The target was a phage protein, or possibly one domain of it. Its site was a mostly helical surface on which aromatic and aliphatic side chains lay among charged ones.

Target sequence: MDIYQYMARLKPRERTYAERESSMFYVYIHELVTSELIKRKLITRKSMQFVISYTTHGNKTRAYQETHPMASKRTANVNAHKYYKRFDVYVAQSITMYLVHKSRLELAWAVKDINKIGIERYVNQLIQEIWKGKI

Starting design, a 70-residue minibinder: MFAKKALRKEFDKLLDEAKKAIKEYHKKGIAGRKKFVEALDKLLTFAEKNISPDDFFDLLEFLVLLYKSQ

Folding the sequences together gives this model.
């Protein structure tokens, strides 16, 4: 499909993004926010991967195993709860849950905002909103 | 959408790269996520600066259609 034909034929409508698959918007925002938080040393890729796994299935031990493949099941069972309590995991989970609860329309506007103000300013606003600047 | 030939050329390049990244993301899943997001970000950053808000949301809709058609 030619983008120029698409743009020329479609007129703006009250088409809501809420009726469309939002996974593209979520993945875009979540990855950009994750990369910025890693740059700021607030989280690690591993801590976010743990959160993604945990958020998917609700099992701390399994999420620990999936992010620490050299750990035995016994080690994961002992360590998972303590790992879950880490500050970087807390930050990663807070961001992930904040974004998971956004509507498809809210995510579309967030995409526009990120591209207008840049990821650094967008993440500053998230930190202020979620933690009132405390982190 | 673009009056200037140079802007259209850059947009076409960025759009082609986003299309390739969407295909790779569908093939690779999580392994292609970062590259997919990077390609989209380059395109959308360019678009935000150079096209109207209405056209920007139309571009997002077009990208969703491409994403779903893979």
């Amino acid at each position: 499909m030619d983008i120029y034909q698409y743009m020329a034929r479609l007129k703006p409508r009250e088409r809501t993004y809420a009726e469309r698959e939002s996974s593209m918007f979520y993945v875009y925002i979540h990855e950009l926010v994750t990369s910025e938080l890693i740059k700021r040393k607030l989280i690690t890729r591993k801590s976010m991967q743990f959160v993604i796994s945990y958020t998917t299935h609700g099992n701390k031990t399994r999420a620990y195993q999936e992010t620490h493949p050299m750990a035995s099941k016994r080690t994961a069972n002992v360590n998972a709860h303590k790992y879950y309590k880490r500050f970087d995991v807390y930050v990663a989970q807070s961001i992930t849950m904040y974004l998971v609860h956004k509507s498809r329309l809210e995510l579309a506007w967030a995409v526009k905002d990120i591209n207008k103000i840049g990821i650094e300013r967008y993440v500053n606003q998230l930190i202020q909103e979620i933690w009132k600047g405390k982190i | 959408m673009f009056a200037k030939k140079a802007l259209r050329k850059e947009f076409d390049k960025l759009l082609d790269e986003a299309k390739k990244a969407i295909k790779e993301y569908h093939k690779k899943g999580i392994a292609g996520r970062k590259k997919f997001v990077e390609a989209l970000d380059k395109l959308l950053t360019f678009a935000e600066k150079n096209i109207s808000p209405d056209d920007f949301f139309d571009l997002l809709e077009f990208l969703v259609l491409l994403y779903k058609s893979q």

The binder's first helix lay against target Ile3 and Tyr4, its second against the stretch around Tyr28, and its third reached Tyr6, Met24, Phe25 and Lys112. All structures and binding effects here were computed, so they are plausible estimates rather than measurements.

## Variant 1

F11T, V37L and E61I changed every helix. Binder Phe11 had rested on target Ile3 and Tyr4, Val37 on Val27, Tyr28, Glu31 and Leu32, and Glu61 on Tyr17. The variant was predicted to bind far more weakly than the starting design, which remained the working design. No reliable pose emerged; lost aromatic packing or crowding at position 37 may have contributed.

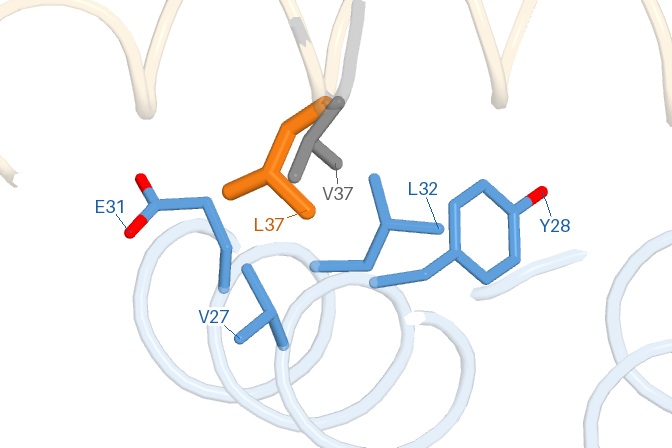
V37L laid onto the earlier pose, with the old side chain gray, the new one orange, and target Val27, Tyr28, Glu31 and Leu32 blue. The close-ups each come from a single predicted structure, whose polar contacts are dashed; the text follows the consensus of the predictions, so the two can differ.

## Variant 2

R8Y replaced a first-helix arginine lying on target Tyr4. R33K replaced a second-helix arginine that touched target Val27, hydrogen-bonded to His30 and formed a salt bridge with Glu31. This was a far worse predicted binder, and its placement was uncertain. Lysine kept the charge but perhaps could not reproduce arginine's branched hydrogen bonding.

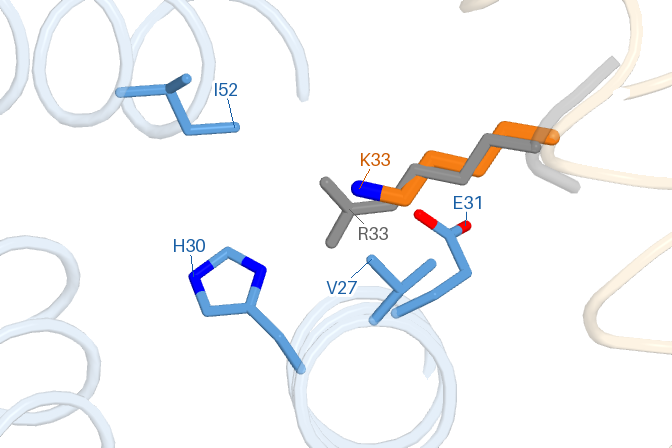
R33K laid onto the earlier pose beside target Val27, His30, Glu31 and Ile52.

## Variant 3

F36N and F57Q exchanged rings for amides. Binder Phe36 had contacted target Val27, and Phe57 had covered Ala108, Trp109 and Lys112. Predicted affinity was severely compromised. The complex was poorly defined, possibly because too much nonpolar surface went at once.

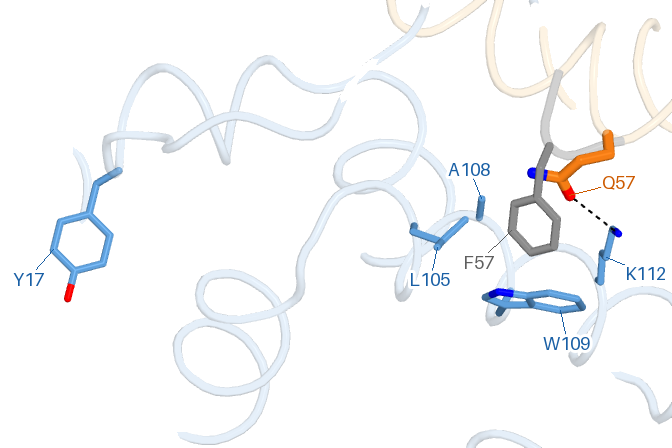
F57Q near target Ala108, Trp109 and Lys112.

## Variant 4

R33H and E48W altered second-helix salt bridges, from binder Arg33 to target Glu31 and from binder Glu48 to target Lys112. The upshot was weaker predicted binding. New contacts could not be trusted, but neither replacement would normally carry the charge those bridges required.

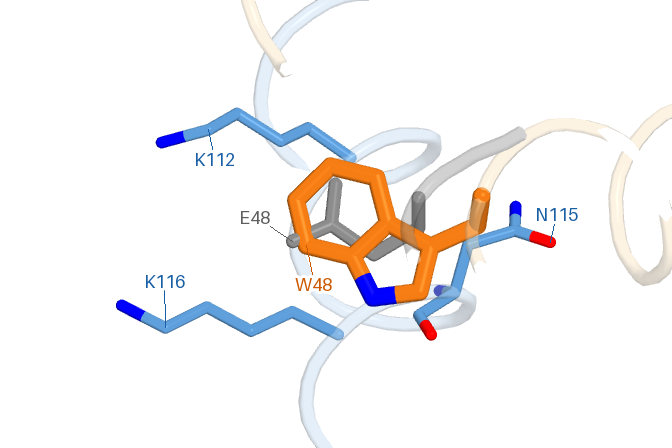
E48W beside target Lys112, Asn115 and Lys116.

## Variant 5

R8I, L59M and Y67F came together. Binder Arg8 had touched target Tyr4, Leu59 had grazed Ile3 and Met7, and Tyr67 had leaned on Met24. The computed affinity trailed that of the working design. With the pose unsettled, the loss of polar groups at positions 8 and 67 was only a possible cause.

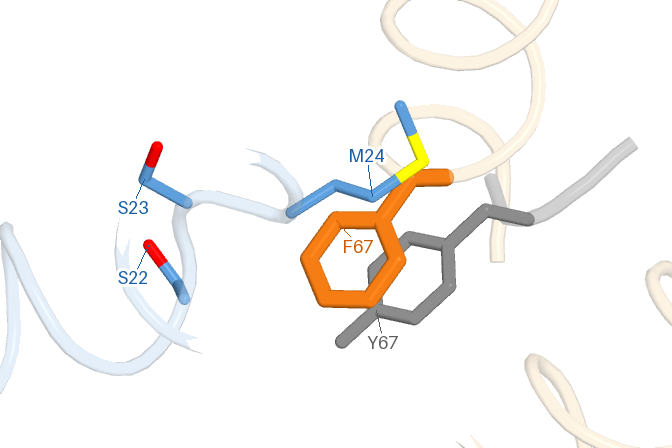
Y67F beside target Ser22, Ser23 and Met24.

## Variant 6

R8H changed the contact with target Tyr4, while F56M replaced a third-helix ring lying against target Lys112 and Asn115. The variant was expected to show much weaker binding. It found no convincing placement, and flexible methionine may have been a poor substitute for a rigid ring.

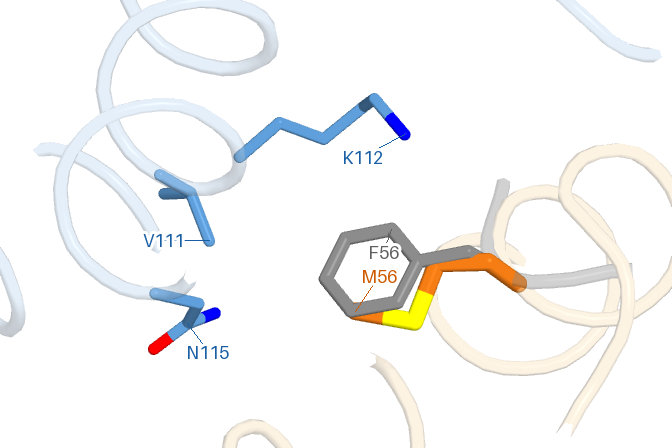
F56M near target Val111, Lys112 and Asn115.

## Variant 7

D54L and D55S removed acidic groups early in the third helix. Binder Asp54 had no lasting partner, and Asp55 only brushed target Met7. The variant was modelled as about as good a binder as the working design and was not kept. Neither new residue engaged the target steadily, which probably explained the tie.

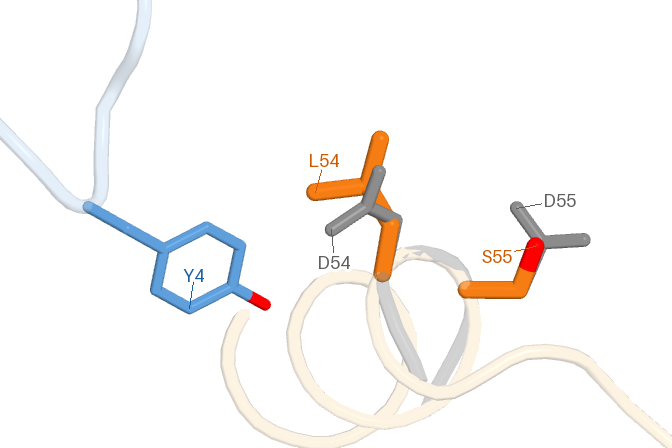
D54L and D55S with target Tyr4, the old binder laid onto the new pose.

## Variant 8

K34Y and F57Y introduced tyrosines where binder Lys34 had skimmed target Glu31 and Phe57 had met Ala108, Trp109 and Lys112. Predicted affinity fell. The geometry was too uncertain to show why.

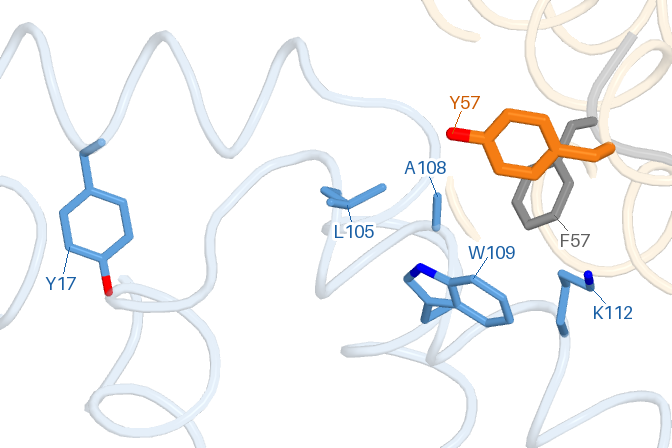
F57Y near target Tyr17, Ala108, Trp109 and Lys112.

## Variant 9

V37H and D55Y enlarged binder Val37, nestled against target Tyr28 and its neighbours, and Asp55, at the edge of target Met7. In short, modelled binding was far worse. No dependable pose resulted, though histidine may have been too bulky or polar for the valine's place.

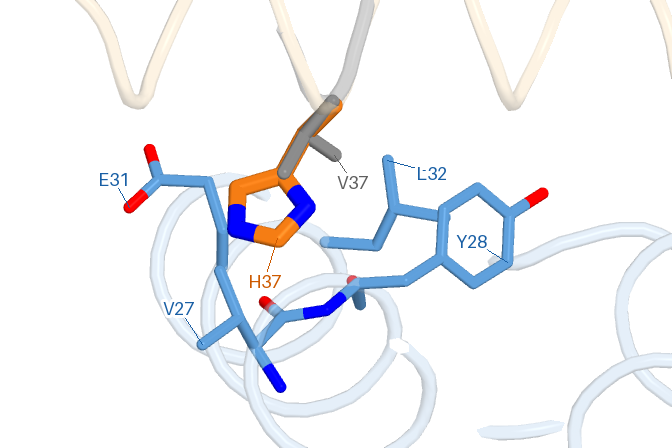
V37H laid onto the earlier pose among target Val27, Tyr28, Glu31 and Leu32.

## Variant 10

R33K and F57P altered the binder's links to target His30 and Glu31 and to the Trp109 patch, respectively. The predicted affinity lagged far behind that of the working design, and the docking was unclear. Proline, which lacks a backbone amide hydrogen, could have distorted the third helix.

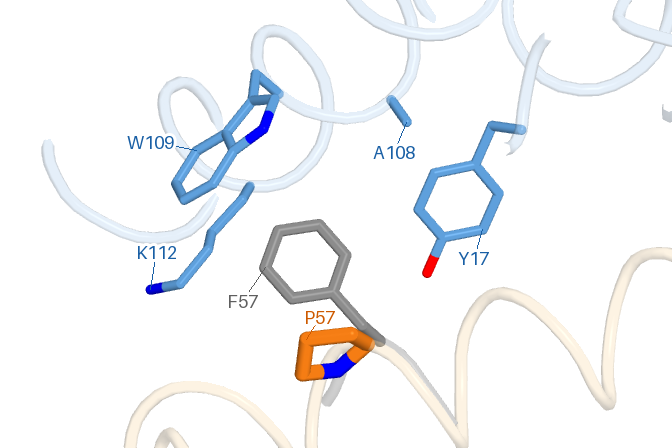
F57P laid onto the earlier pose near target Tyr17, Ala108, Trp109 and Lys112.

## Variant 11

L60K and F62I changed the third helix, where Leu60 had pressed on target Phe25 and Val111, and Phe62 on Asp2, Ile3 and Tyr6. Much weaker binding was predicted. Contacts were unresolved, but putting lysine's charge against a nonpolar patch was a likely cost.

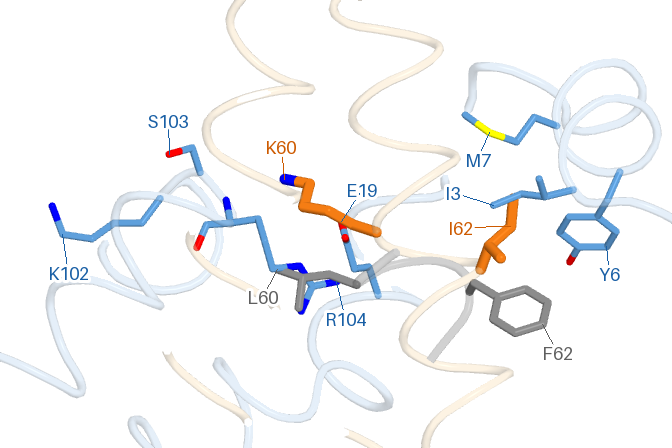
F62I and L60K with target residues including Ile3, Tyr6, Met7 and Glu19.

## Variant 12

E61G, F62Y and Y67W also lay in the third helix. Binder Glu61 had touched target Tyr17, Phe62 the Ile3 region, and Tyr67 Met24. This was a better predicted binder, and it became the working design.

Tyr62 kept the ring's packing and added a hydrogen bond to the backbone of target Met1. Trp67 stayed on target Met24 and hydrogen-bonded to Ser23, while Gly61 only grazed Tyr6. Binder Tyr25 replaced Val37 against target Val27, and binder Val64 left target Met24. Rings that could both pack and donate a hydrogen bond plausibly helped, although no mutation was isolated.

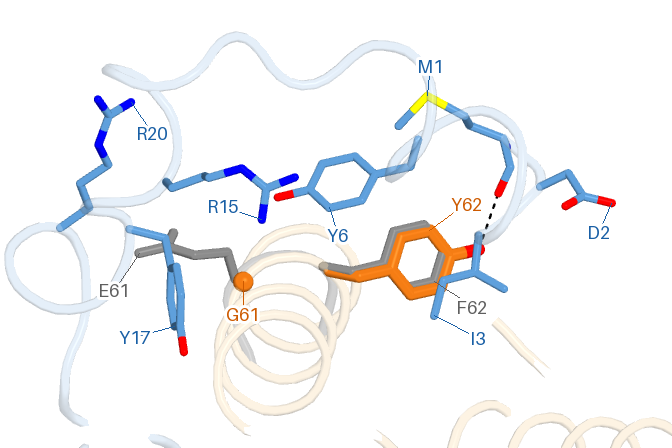
F62Y and E61G near target Met1, Asp2, Ile3, Tyr6 and Tyr17.

## Variant 13

V37I and F57L kept both positions hydrophobic. Binder Val37 had been touching target Tyr28, Glu31 and Leu32, and Phe57 had met Trp109 and Lys112. Computed affinity dropped sharply, leaving no credible pose. As with leucine and histidine, extra bulk at position 37 was a possible cause.

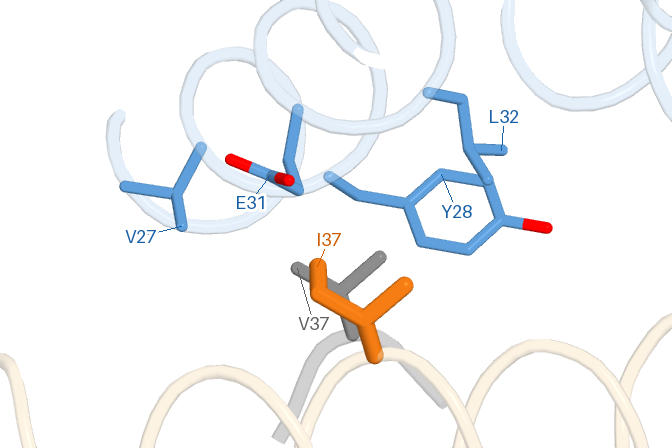
V37I among target Val27, Tyr28, Glu31 and Leu32.

## Variant 14

D41V, F56L and W67V introduced aliphatic side chains. Binder Asp41 had hydrogen-bonded to target Tyr28, Phe56 had rested on Lys112 and Asn115, and Trp67 had engaged Ser23 and Met24. The prediction came down to far poorer binding. The arrangement was doubtful, but valine could make neither side-chain hydrogen bond, and losing the rings probably reduced packing.

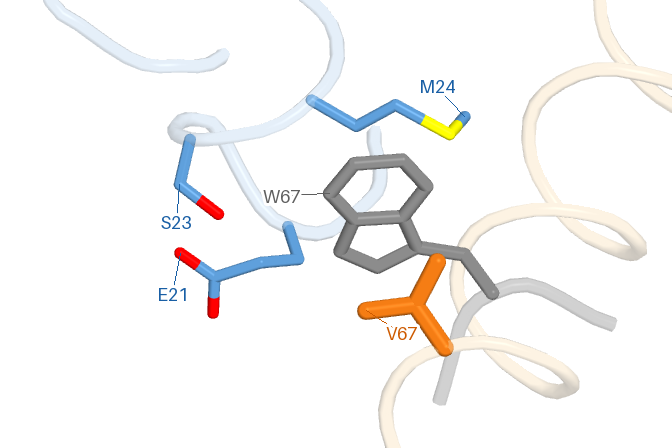
W67V beside target Glu21, Ser23 and Met24.

## Variant 15

K34R and F57D replaced binder Lys34, by then without a steady partner, and Phe57, which lay on target Trp109 and Lys112. The predicted affinity exceeded that of the working design, so both were carried forward.

Asp57 formed a salt bridge with target Lys112 as binder Glu48 lost its own, and binder Leu59 reached target Ile3. Arg34 sat near target Arg45, an apparently unfavorable pairing. The new bridge was the likelier benefit, since glutamine, tyrosine, proline and leucine at position 57 had offered no charge in exchange for phenylalanine's fit.

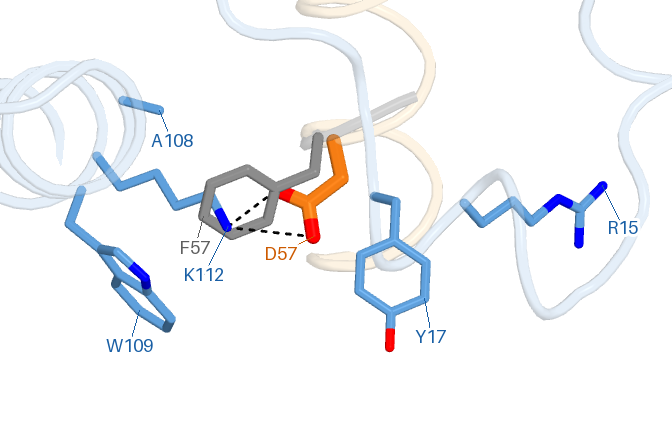
F57D near target Arg15, Tyr17, Trp109 and Lys112.

## Variant 16

D55Y, D58Q and L60W changed the third helix. Binder Asp55 had brushed target Met7, Asp58 had touched Met7 and Leu10 and paired with Arg15, and Leu60 had contacted Phe25, Val111 and Lys112. Binding was expected to be far weaker, with no well-defined complex. Glutamine could not keep the salt bridge, and tryptophan may have overfilled the leucine's space.

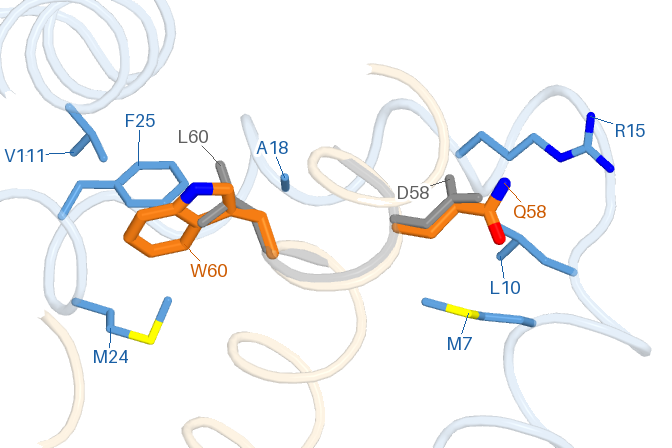
D58Q and L60W near target Met7, Leu10, Arg15, Phe25 and Val111.

## Variant 17

V37A and D41T sat a turn apart on the second helix. Binder Val37 had contacted target Val27, Tyr28, Glu31 and Leu32, while Asp41 had touched Leu32 and hydrogen-bonded to Tyr28. The variant was modelled as a better binder and became the working design.

Ala37 still met target Tyr28 and Glu31, and Thr41 preserved the hydrogen bond. Binder Arg33 gained a hydrogen bond to target Thr34, Phe36 reached Tyr28, and Trp67 reached Val27, although Phe56 left Asn115 and Leu59 left Ile3. A smaller, uncharged face may have let the helix settle better, consistent with the losses whenever position 37 was enlarged.

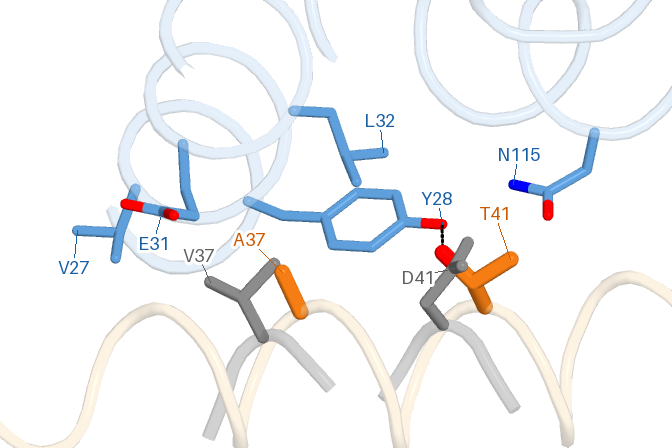
V37A and D41T beside target Val27, Tyr28, Glu31 and Leu32.

## Variant 18

D12N and R33H replaced binder Asp12, hydrogen-bonded to target Tyr4, and Arg33, linked to target His30, Glu31 and Thr34. Predicted affinity was reduced.

The binder shifted. Asn12 kept its hydrogen bond, but His33 lay on target Tyr28 and Leu32, with a backbone hydrogen bond to Tyr28. Binder Tyr25 and Phe36 both left target Val27. New first-helix contacts with target Met24, Tyr28 and Glu31 apparently did not make up for the arginine's network.

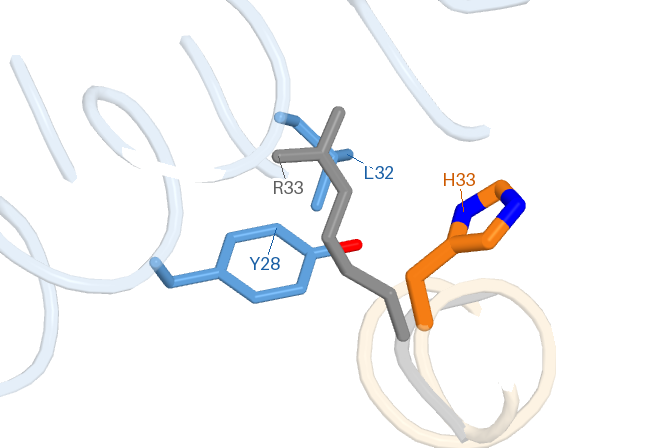
R33H beside target Tyr28 and Leu32, the old binder laid onto the new pose.

## Variant 19

F56M and V64W replaced binder Phe56, on target Lys112, and Val64, against target Ser22 and Phe25. The computed affinity fell far short of the working design's. The binder could not be placed reliably; crowding by tryptophan or loss of the Phe56 ring might have been responsible.

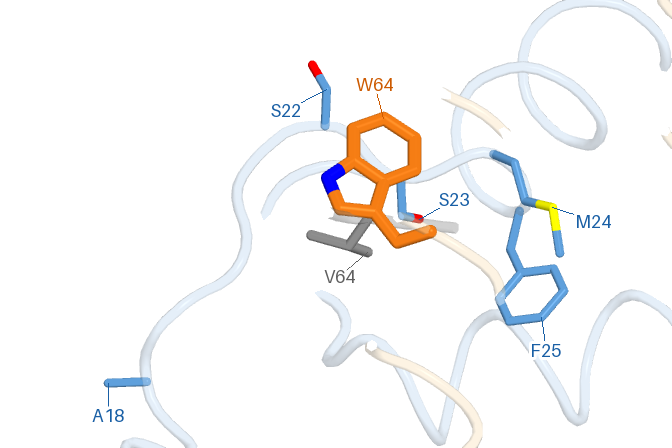
V64W near target Ala18, Ser22, Met24 and Phe25.

## The resulting design

The best design overall was variant 17, carrying K34R, V37A, D41T, F57D, E61G, F62Y and Y67W. It was predicted to bind far better than the start, with a confidently modelled interface.

Final sequence: MFAKKALRKEFDKLLDEAKKAIKEYHKKGIAGRRKFAEALTKLLTFAEKNISPDDFDDLLGYLVLLWKSQ

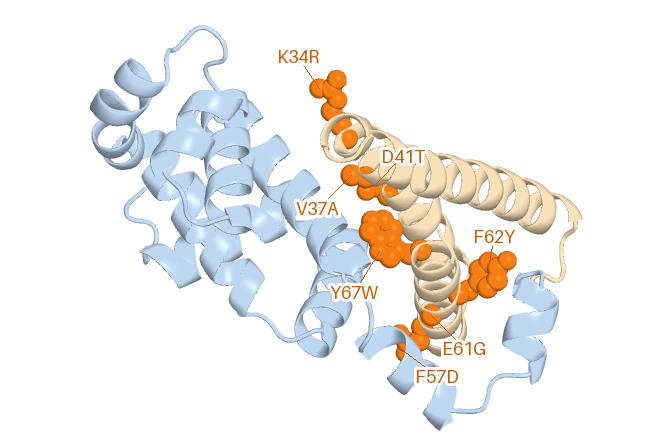
The whole final complex, with the target pale blue, the binder pale orange and the side chains that differ from the start as orange spheres.

## What the predictions favored

Because mutations always came in groups, these preferences remained inferences. On the binder's second helix, the predictions favored arginine at 33 for target His30, Glu31 and Thr34, a small residue at 37, and a compact hydrogen-bonding residue at 41 for target Tyr28. On the first helix, Arg8, Phe11 and Asp12 were retained around target Tyr4.

On the third helix, they favored acids at 57 and 58 facing target Lys112 and Arg15, phenylalanine at 56, and modest aliphatic side chains at 60 and 64 against target Phe25. Aromatics able to hydrogen-bond suited 62, by the target's amino terminus, and 67, over target Met24 and Val27, although the bond to Ser23 did not persist in the final model.

The changes to avoid, by these predictions, were extra bulk at binder positions 37, 60 or 64, positive charge at 60, proline at 57, replacement of Arg33, and loss of the rings at 56, 62 or 67.